Engineer: The target is a bacterial DUF86 domain-containing protein, with this sequence: MGFVCGCASVCCGRLCVSSRDWIHWVRDILEAIGDIQEYTQGLDPDTFASNKRTLHAVVYCLIVIGEAERHIPEDVKARHPDAPWHSMRGMRNFLVHEYPWVSPSVIWETATKNLPPLVEPLQRMIEAEA

The starting minibinder is: GEFRELQNRTAHIIFWKSKDPKKAAEKFAEILKKILEGKYEEAEELVKEIENEEGKELMKELLKYAKENPEETKKLIEKLLKYFQ

Modelled complex:
């Protein structure tokens, strides 16, 4: 009975479990970073802080990033220590409980300074593991 | 208020401005637990061990506020500990 297929993918007709399901979570992180870049394009800290709709959209994307991180296996994250996995999850945990009182300047710096450097390492991660 | 801004700045420093965010979160959590226990002198010594200077100053401000406002600070600290796992 150990050869009955019950996995998300089939490999050479043998029973296997796909270890690649996590890749879509990394793609979700990248998409959310891209959305943040689009939403903040052309703004400065003051115009961002006064645009409540954009602020909330960016906060939502940060939450998506941290939620997606939670689904990536620990052994996978250990192979890619250059990505700040703990930071993504920690920021999401903070935001889901505190977003009515979030500091626009903190969100702006996170969005425009801390996230853009993650794009290339995460893209390389997908390419290496695909 | 002012306490909310300290909370936001603390989270940002731990998660995005620290060399080792997990170690930073653990150090901040240790300090926060000492404050909850009323062990303010032990908390002061641990604050000196913080590597990030902005984080050190924020924890000094939190500790000073906690001594003056223990009940309000208790609620803040319990929230912060929830996030620094």

Analyst: All structures and outcomes here are computed, and none has been tested experimentally.

Engineer: Is predicted binding diminished in the N8K+K79L variant?

Analyst: Yes, greatly, and no reliable pose emerges. In the starting design, binder Asn8 in helix 1 fits against target Phe94, Val102 and Ser103 and hydrogen-bonds to the backbone of Trp101 and Ser103. Binder Lys79 in helix 5 forms a salt bridge with target Glu98. Lysine probably cannot replace the short amide, and leucine has no charge, so either could be responsible.

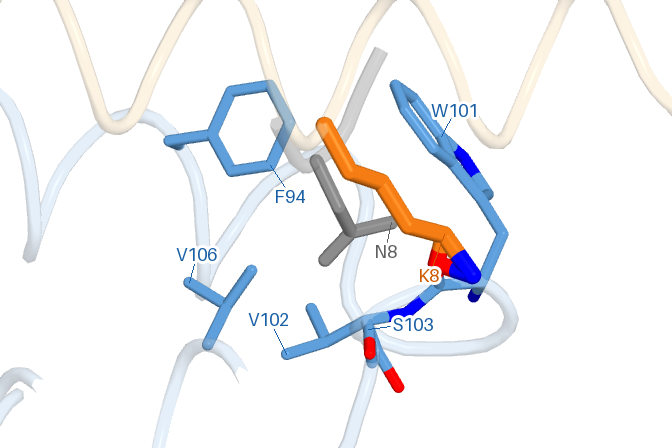
N8K beside target Phe94, Trp101, Val102 and Ser103, with the old side chain gray, the new one orange and target residues blue. These views use one predicted model apiece and draw its polar contacts as dashes; a bond that most other predictions lack is treated as absent in the text.

Engineer: Would the binder bind better or worse after N8Q+K17R?

Analyst: Worse, by prediction, with its placement uncertain. Glutamine keeps the amide but adds a carbon, which may overshoot the target backbone. Arginine keeps the charge with which the binder's loop residue Lys17 pairs with target Glu109, but changes its geometry. Their effects cannot be separated.

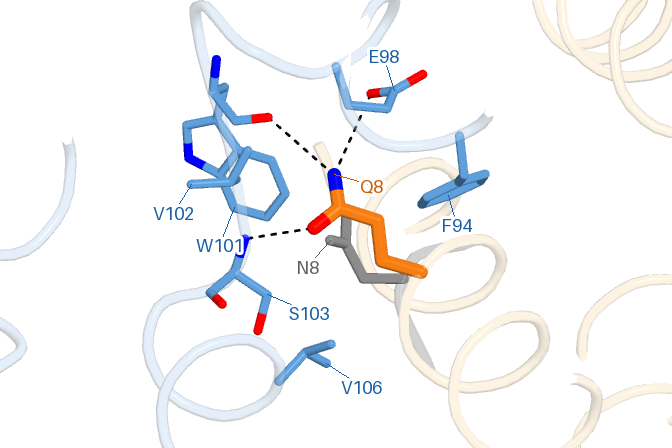
N8Q near target Phe94, Trp101, Val102 and Ser103.

Engineer: Does F15Y+P21L weaken or strengthen the modelled association?

Analyst: It weakens it. Binder Phe15 in helix 1 lies across target His86, Ser87, Gly90 and Met91. Tyrosine retains the backbone hydrogen bond to Ser87 but packs only against Gly90, perhaps because its hydroxyl is hard to accommodate. In helix 2, binder Leu21 rests on target His86, which proline only grazed, and binder Glu5 gains a hydrogen bond to target Ser105. Those gains do not rescue the pair.

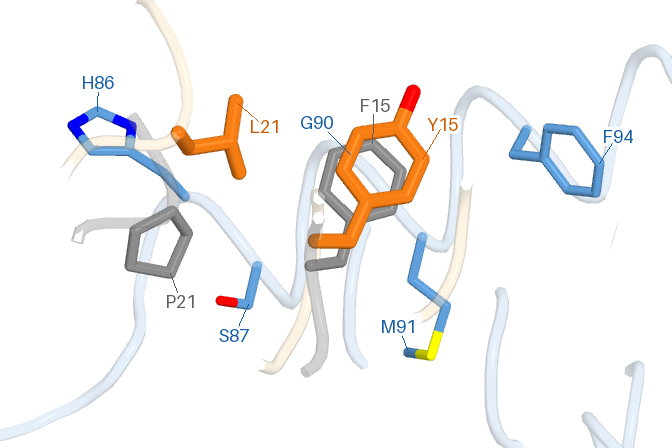
F15Y+P21L with target His86, Ser87, Gly90 and Met91.

Engineer: Is binding expected to diminish with F15G alone?

Analyst: Yes, sharply, and the complex cannot be modelled with confidence. Glycine removes the ring covering the target helix around Gly90 and may also loosen the binder's own helix.

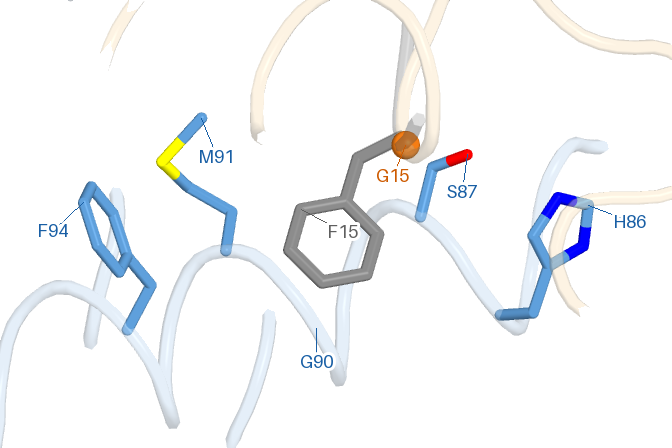
F15G opposite target His86, Ser87, Gly90 and Met91.

Engineer: Would the binder bind better or worse after Q7W+R9V?

Analyst: Much worse, the prediction says, with no dependable pose. In helix 1, binder Gln7 leans on target Phe94, while binder Arg9 only brushes target Val106. Tryptophan may be too bulky, and valine is a poor helix former, but neither is tried alone.

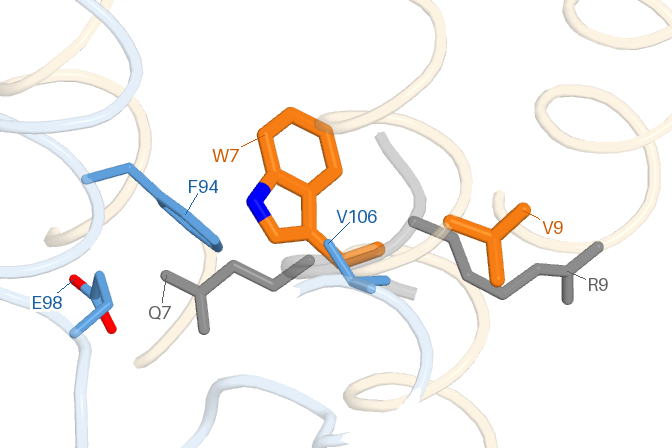
Q7W+R9V near target Phe94, Glu98 and Val106.

Engineer: Does R9F+Y83Q weaken or strengthen the association?

Analyst: It is predicted to weaken it severely, leaving the docking unresolved. Binder Tyr83 in helix 5 sits against target Asn93, Phe94, His97 and Glu98 and hydrogen-bonds to Glu98. Losing that ring seems likelier to matter than replacing the marginal Arg9, though both change together.

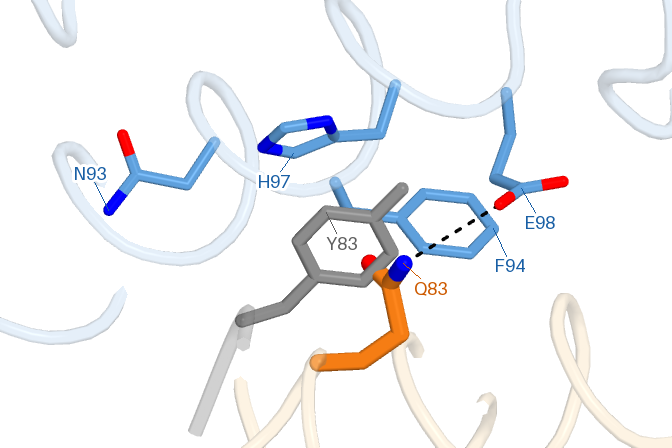
Y83Q beside target Asn93, Phe94, His97 and Glu98.

Engineer: Is computed binding diminished by R4M+E5G?

Analyst: Yes, and no clear pose remains. Early in helix 1, binder Arg4 forms a salt bridge with target Glu98 and lies against Trp101, while binder Glu5 hydrogen-bonds to target Ser103. Methionine has no charge and glycine no side chain, so both polar links are presumably forfeited.

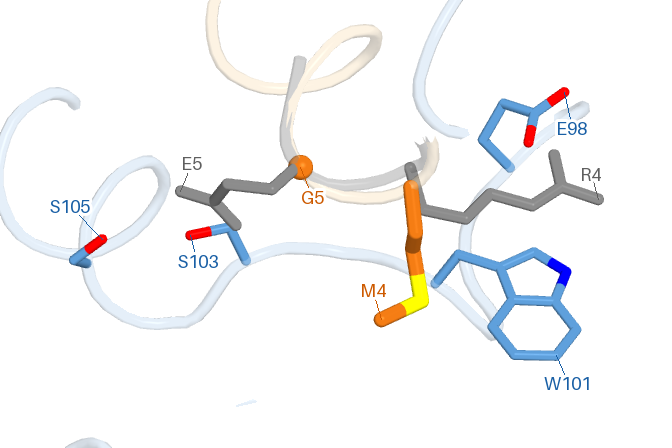
R4M+E5G with target Glu98, Trp101, Ser103 and Ser105.

Engineer: Would the binder fare better or worse after T10A+A25S?

Analyst: Far better in predicted binding, so this becomes the running best. In helix 2, binder Ala25 scarcely reaches target His86, whereas serine's small hydroxyl hydrogen-bonds to it. Binder position 10 makes no lasting target contact with either residue, but alanine may steady helix 1. Either mutation, or both, could supply the gain.

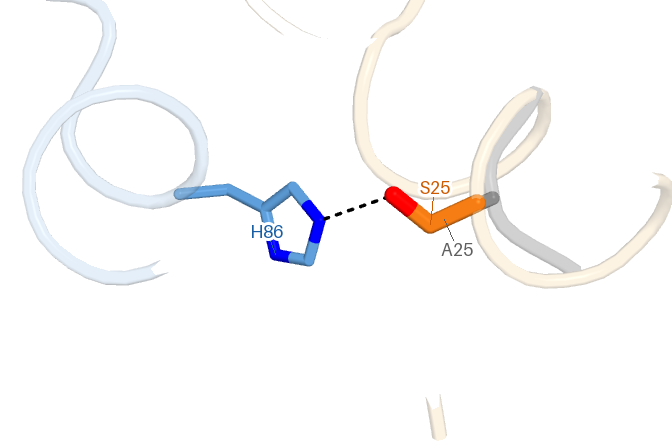
A25S next to target His86.

Engineer: On that new background, does F15A+K22R weaken or strengthen the association?

Analyst: It weakens it greatly in the model, with no trustworthy pose. Alanine suits a helix but cannot cover the surface that binder Phe15 does. The other mutation alters Lys22, which rests on target His86 from helix 2. The glycine result makes me suspect the missing ring.

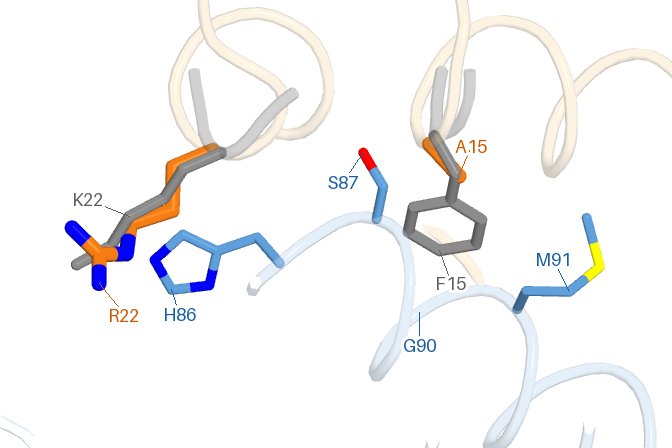
F15A+K22R near target His86, Ser87, Gly90 and Met91.

Engineer: Is predicted binding diminished in the K79R variant?

Analyst: Yes. In the running best, binder Lys79 only skims target Glu98. Arginine forms a salt bridge with it and hydrogen-bonds to the backbone of target His97, while binder Tyr83 picks up packing against target Asn93. These added contacts do not explain the decline.

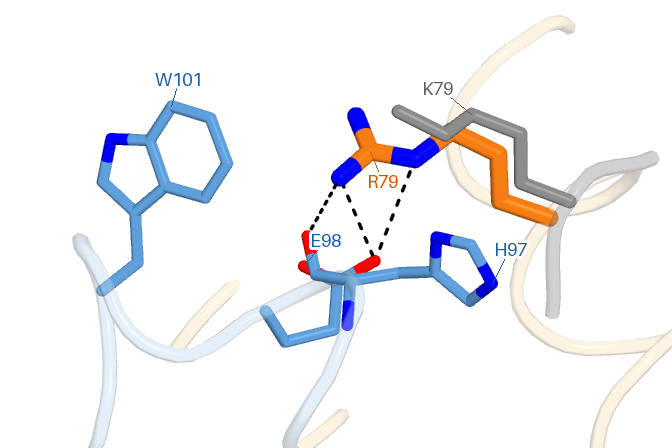
K79R with target His97, Glu98 and Trp101.

Engineer: Would binding be better or worse after F15I?

Analyst: Much worse, as computed, and the binder has no convincing placement. Isoleucine is hydrophobic, but branched near the backbone. The target surface around Gly90, which has no side chain, seems to need the flat shape of phenylalanine as well as its hydrophobicity.

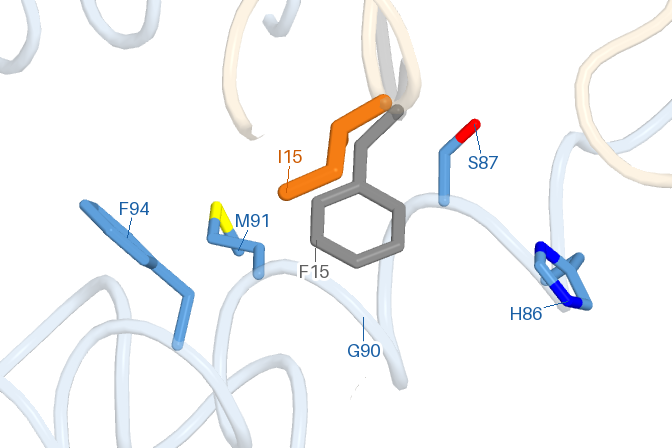
F15I facing target Ser87, Gly90, Met91 and Phe94.

Engineer: Does N8L+R9Y weaken or strengthen the predicted association?

Analyst: It weakens it markedly, and the pose is uncertain. Leucine is about the size of binder Asn8, but its side chain cannot hydrogen-bond to the backbone of target Trp101 and Ser103. Tyrosine replaces Arg9, at the fringe by target Val106. Every Asn8 replacement so far accompanies a loss, though always alongside another mutation.

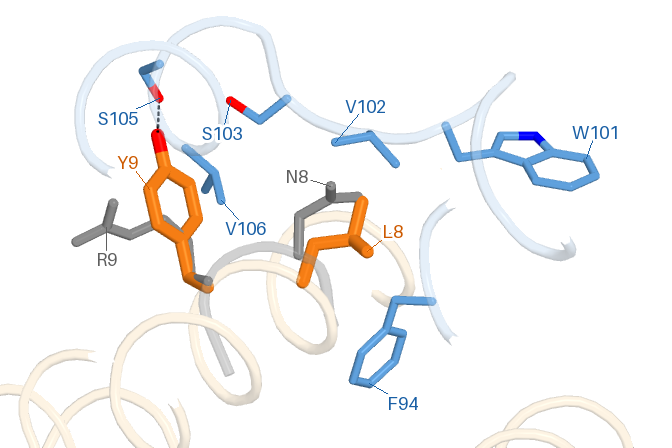
N8L+R9Y near target Trp101, Val102, Ser103 and Val106.

Engineer: Is binding diminished with K79R+Y83N?

Analyst: Yes, the predicted loss is large. Binder Arg79 again pairs with target Glu98. Binder Asn83 still touches target Phe94 and His97 and gains a hydrogen bond to His97, but loses tyrosine's packing and hydrogen bond with Glu98. K79R alone costs less, which suggests that the tyrosine's ring and reach matter.

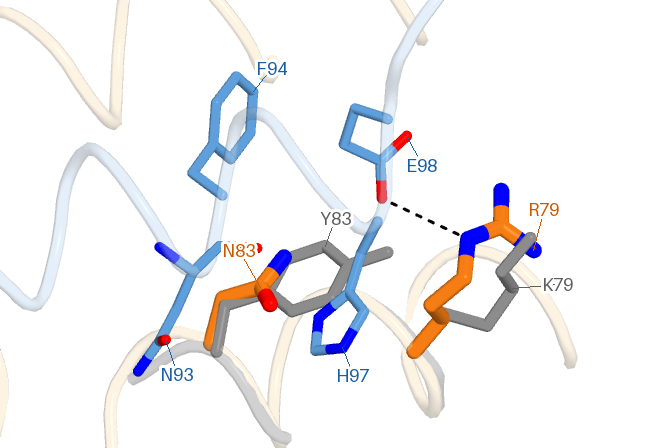
K79R+Y83N with target Asn93, Phe94, His97 and Glu98.

Engineer: Would the binder bind better or worse after Q7R?

Analyst: Far worse, according to the prediction. In the running best, binder Gln7 both lies against target Phe94 and hydrogen-bonds to Glu98. Arginine makes a salt bridge with Glu98 but leaves Phe94, so charge pairing apparently cannot replace glutamine's fit.

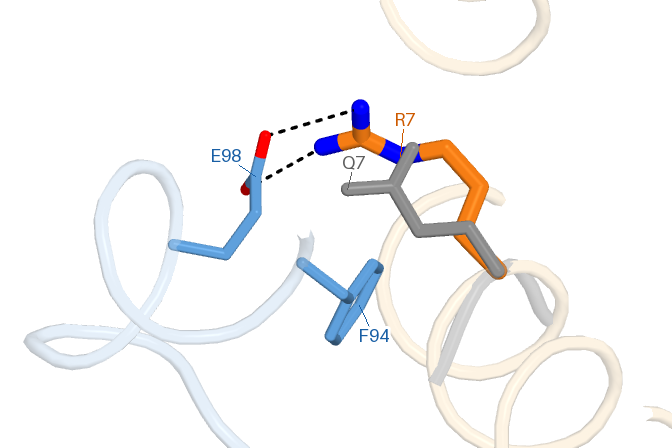
Q7R beside target Phe94 and Glu98.

Engineer: Does Q7N weaken or strengthen the association?

Analyst: It weakens it greatly in the model. Asparagine keeps the contact with target Phe94 but, being a carbon shorter, loses the hydrogen bond to Glu98. Taken with the arginine result, this suggests that binder position 7 needs to engage both.

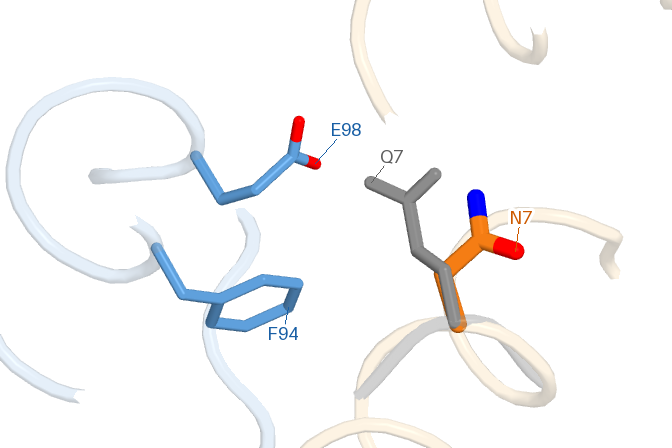
Q7N beside target Phe94 and Glu98.

Engineer: Is predicted binding diminished in the K82E variant?

Analyst: No, it is enhanced, and the mutation joins the running best. Neither lysine nor glutamate at this binder position in helix 5 holds a steady target contact, so contacts offer no explanation. The charge reversal might stabilize that lysine-rich helix beside binder Tyr83, but that is conjecture.

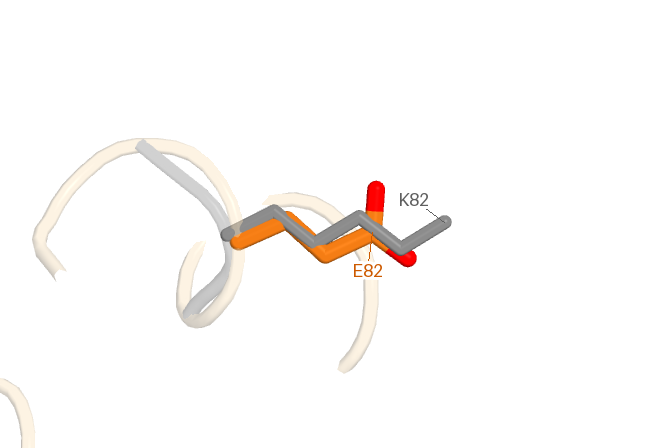
K82E, with no target residue close enough to be drawn.

Engineer: Would binding be better or worse after F15M+S25A?

Analyst: Much worse, by prediction. Binder Met15 keeps the backbone hydrogen bond to target Ser87 and touches Gly90, Met91 and now Phe94, but no longer packs against His86 or Ser87. Returning to Ala25 removes the hydrogen bond to His86.

Elsewhere, binder Lys17 gains a salt bridge to target Glu109 and binder Pro21 meets His86. However, binder Glu5, Lys22 and Tyr83 lose their contacts with target Ser103, His86 and His97, respectively. The interface seems to shift, and either mutation could contribute.

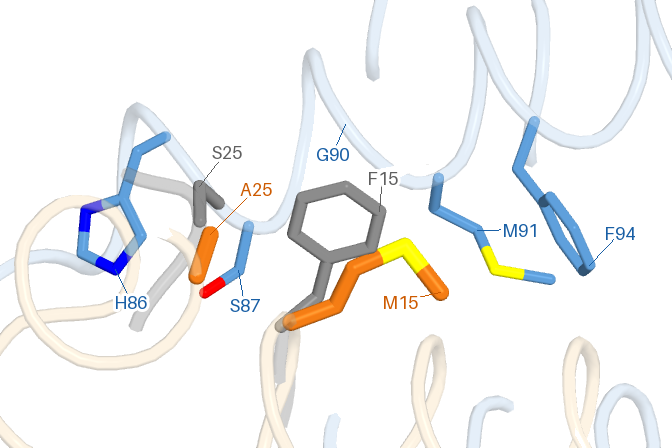
F15M+S25A with target His86, Ser87, Gly90, Met91 and Phe94.

Engineer: Does R4A+F15R weaken or strengthen the modelled association?

Analyst: It weakens it drastically, leaving no credible pose. Alanine cannot reproduce binder Arg4's contacts with target Glu98 and Trp101, while arginine at position 15 brings a charge to the patch around target Gly90 and Met91. Both plausibly hurt.

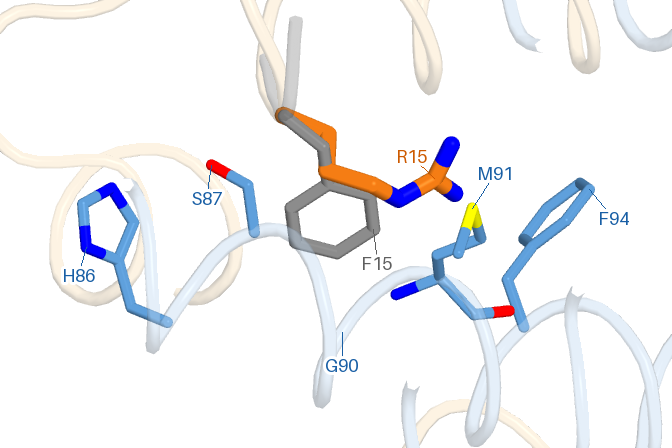
F15R opposite target His86, Ser87, Gly90 and Met91.

Engineer: Which design is best overall?

Analyst: The one carrying T10A+A25S+K82E, which has a confidently modelled interface and is predicted to bind far better than the start. Its sequence is: GEFRELQNRAAHIIFWKSKDPKKASEKFAEILKKILEGKYEEAEELVKEIENEEGKELMKELLKYAKENPEETKKLIEKLLEYFQ

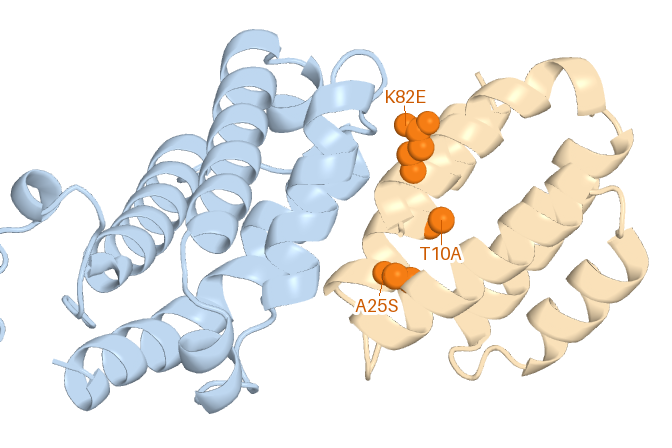
The whole final complex, with the target pale blue, the binder pale orange and side chains that differ from the start as orange spheres.

Engineer: What does this target want from a binder?

Analyst: The predictions favor keeping the binding face of helix 1. That means a flat, nonpolar ring at binder position 15 over target Gly90 and Met91, a short amide at 8 for the backbone of target Trp101 and Ser103, and glutamine at 7 spanning target Phe94 and Glu98. Binder Arg4 and Glu5 add polar links to target Glu98 and Ser103. The evidence is most direct for positions 7 and 15, which are mutated alone.

The other helix 1 contacts go untested. Binder Trp16 lies against a largely hydrophobic patch including target Met88, Met91, Leu115 and Leu118, binder His12 hydrogen-bonds to target Asn114, and binder Ala11 meets target Phe94.

On the flanks, the models favor binder Tyr83 against target Phe94, His97 and Glu98, with binder Leu80 also on Phe94, and binder Lys22 and a small hydroxyl at 25 beside target His86. Binder Ala10 and Glu82 accompany the gains without steady target contact. The predictions argue against replacing Phe15 or Tyr83, resizing the amides at 7 and 8, or introducing arginine at 7 or 79 just to gain a salt bridge with target Glu98.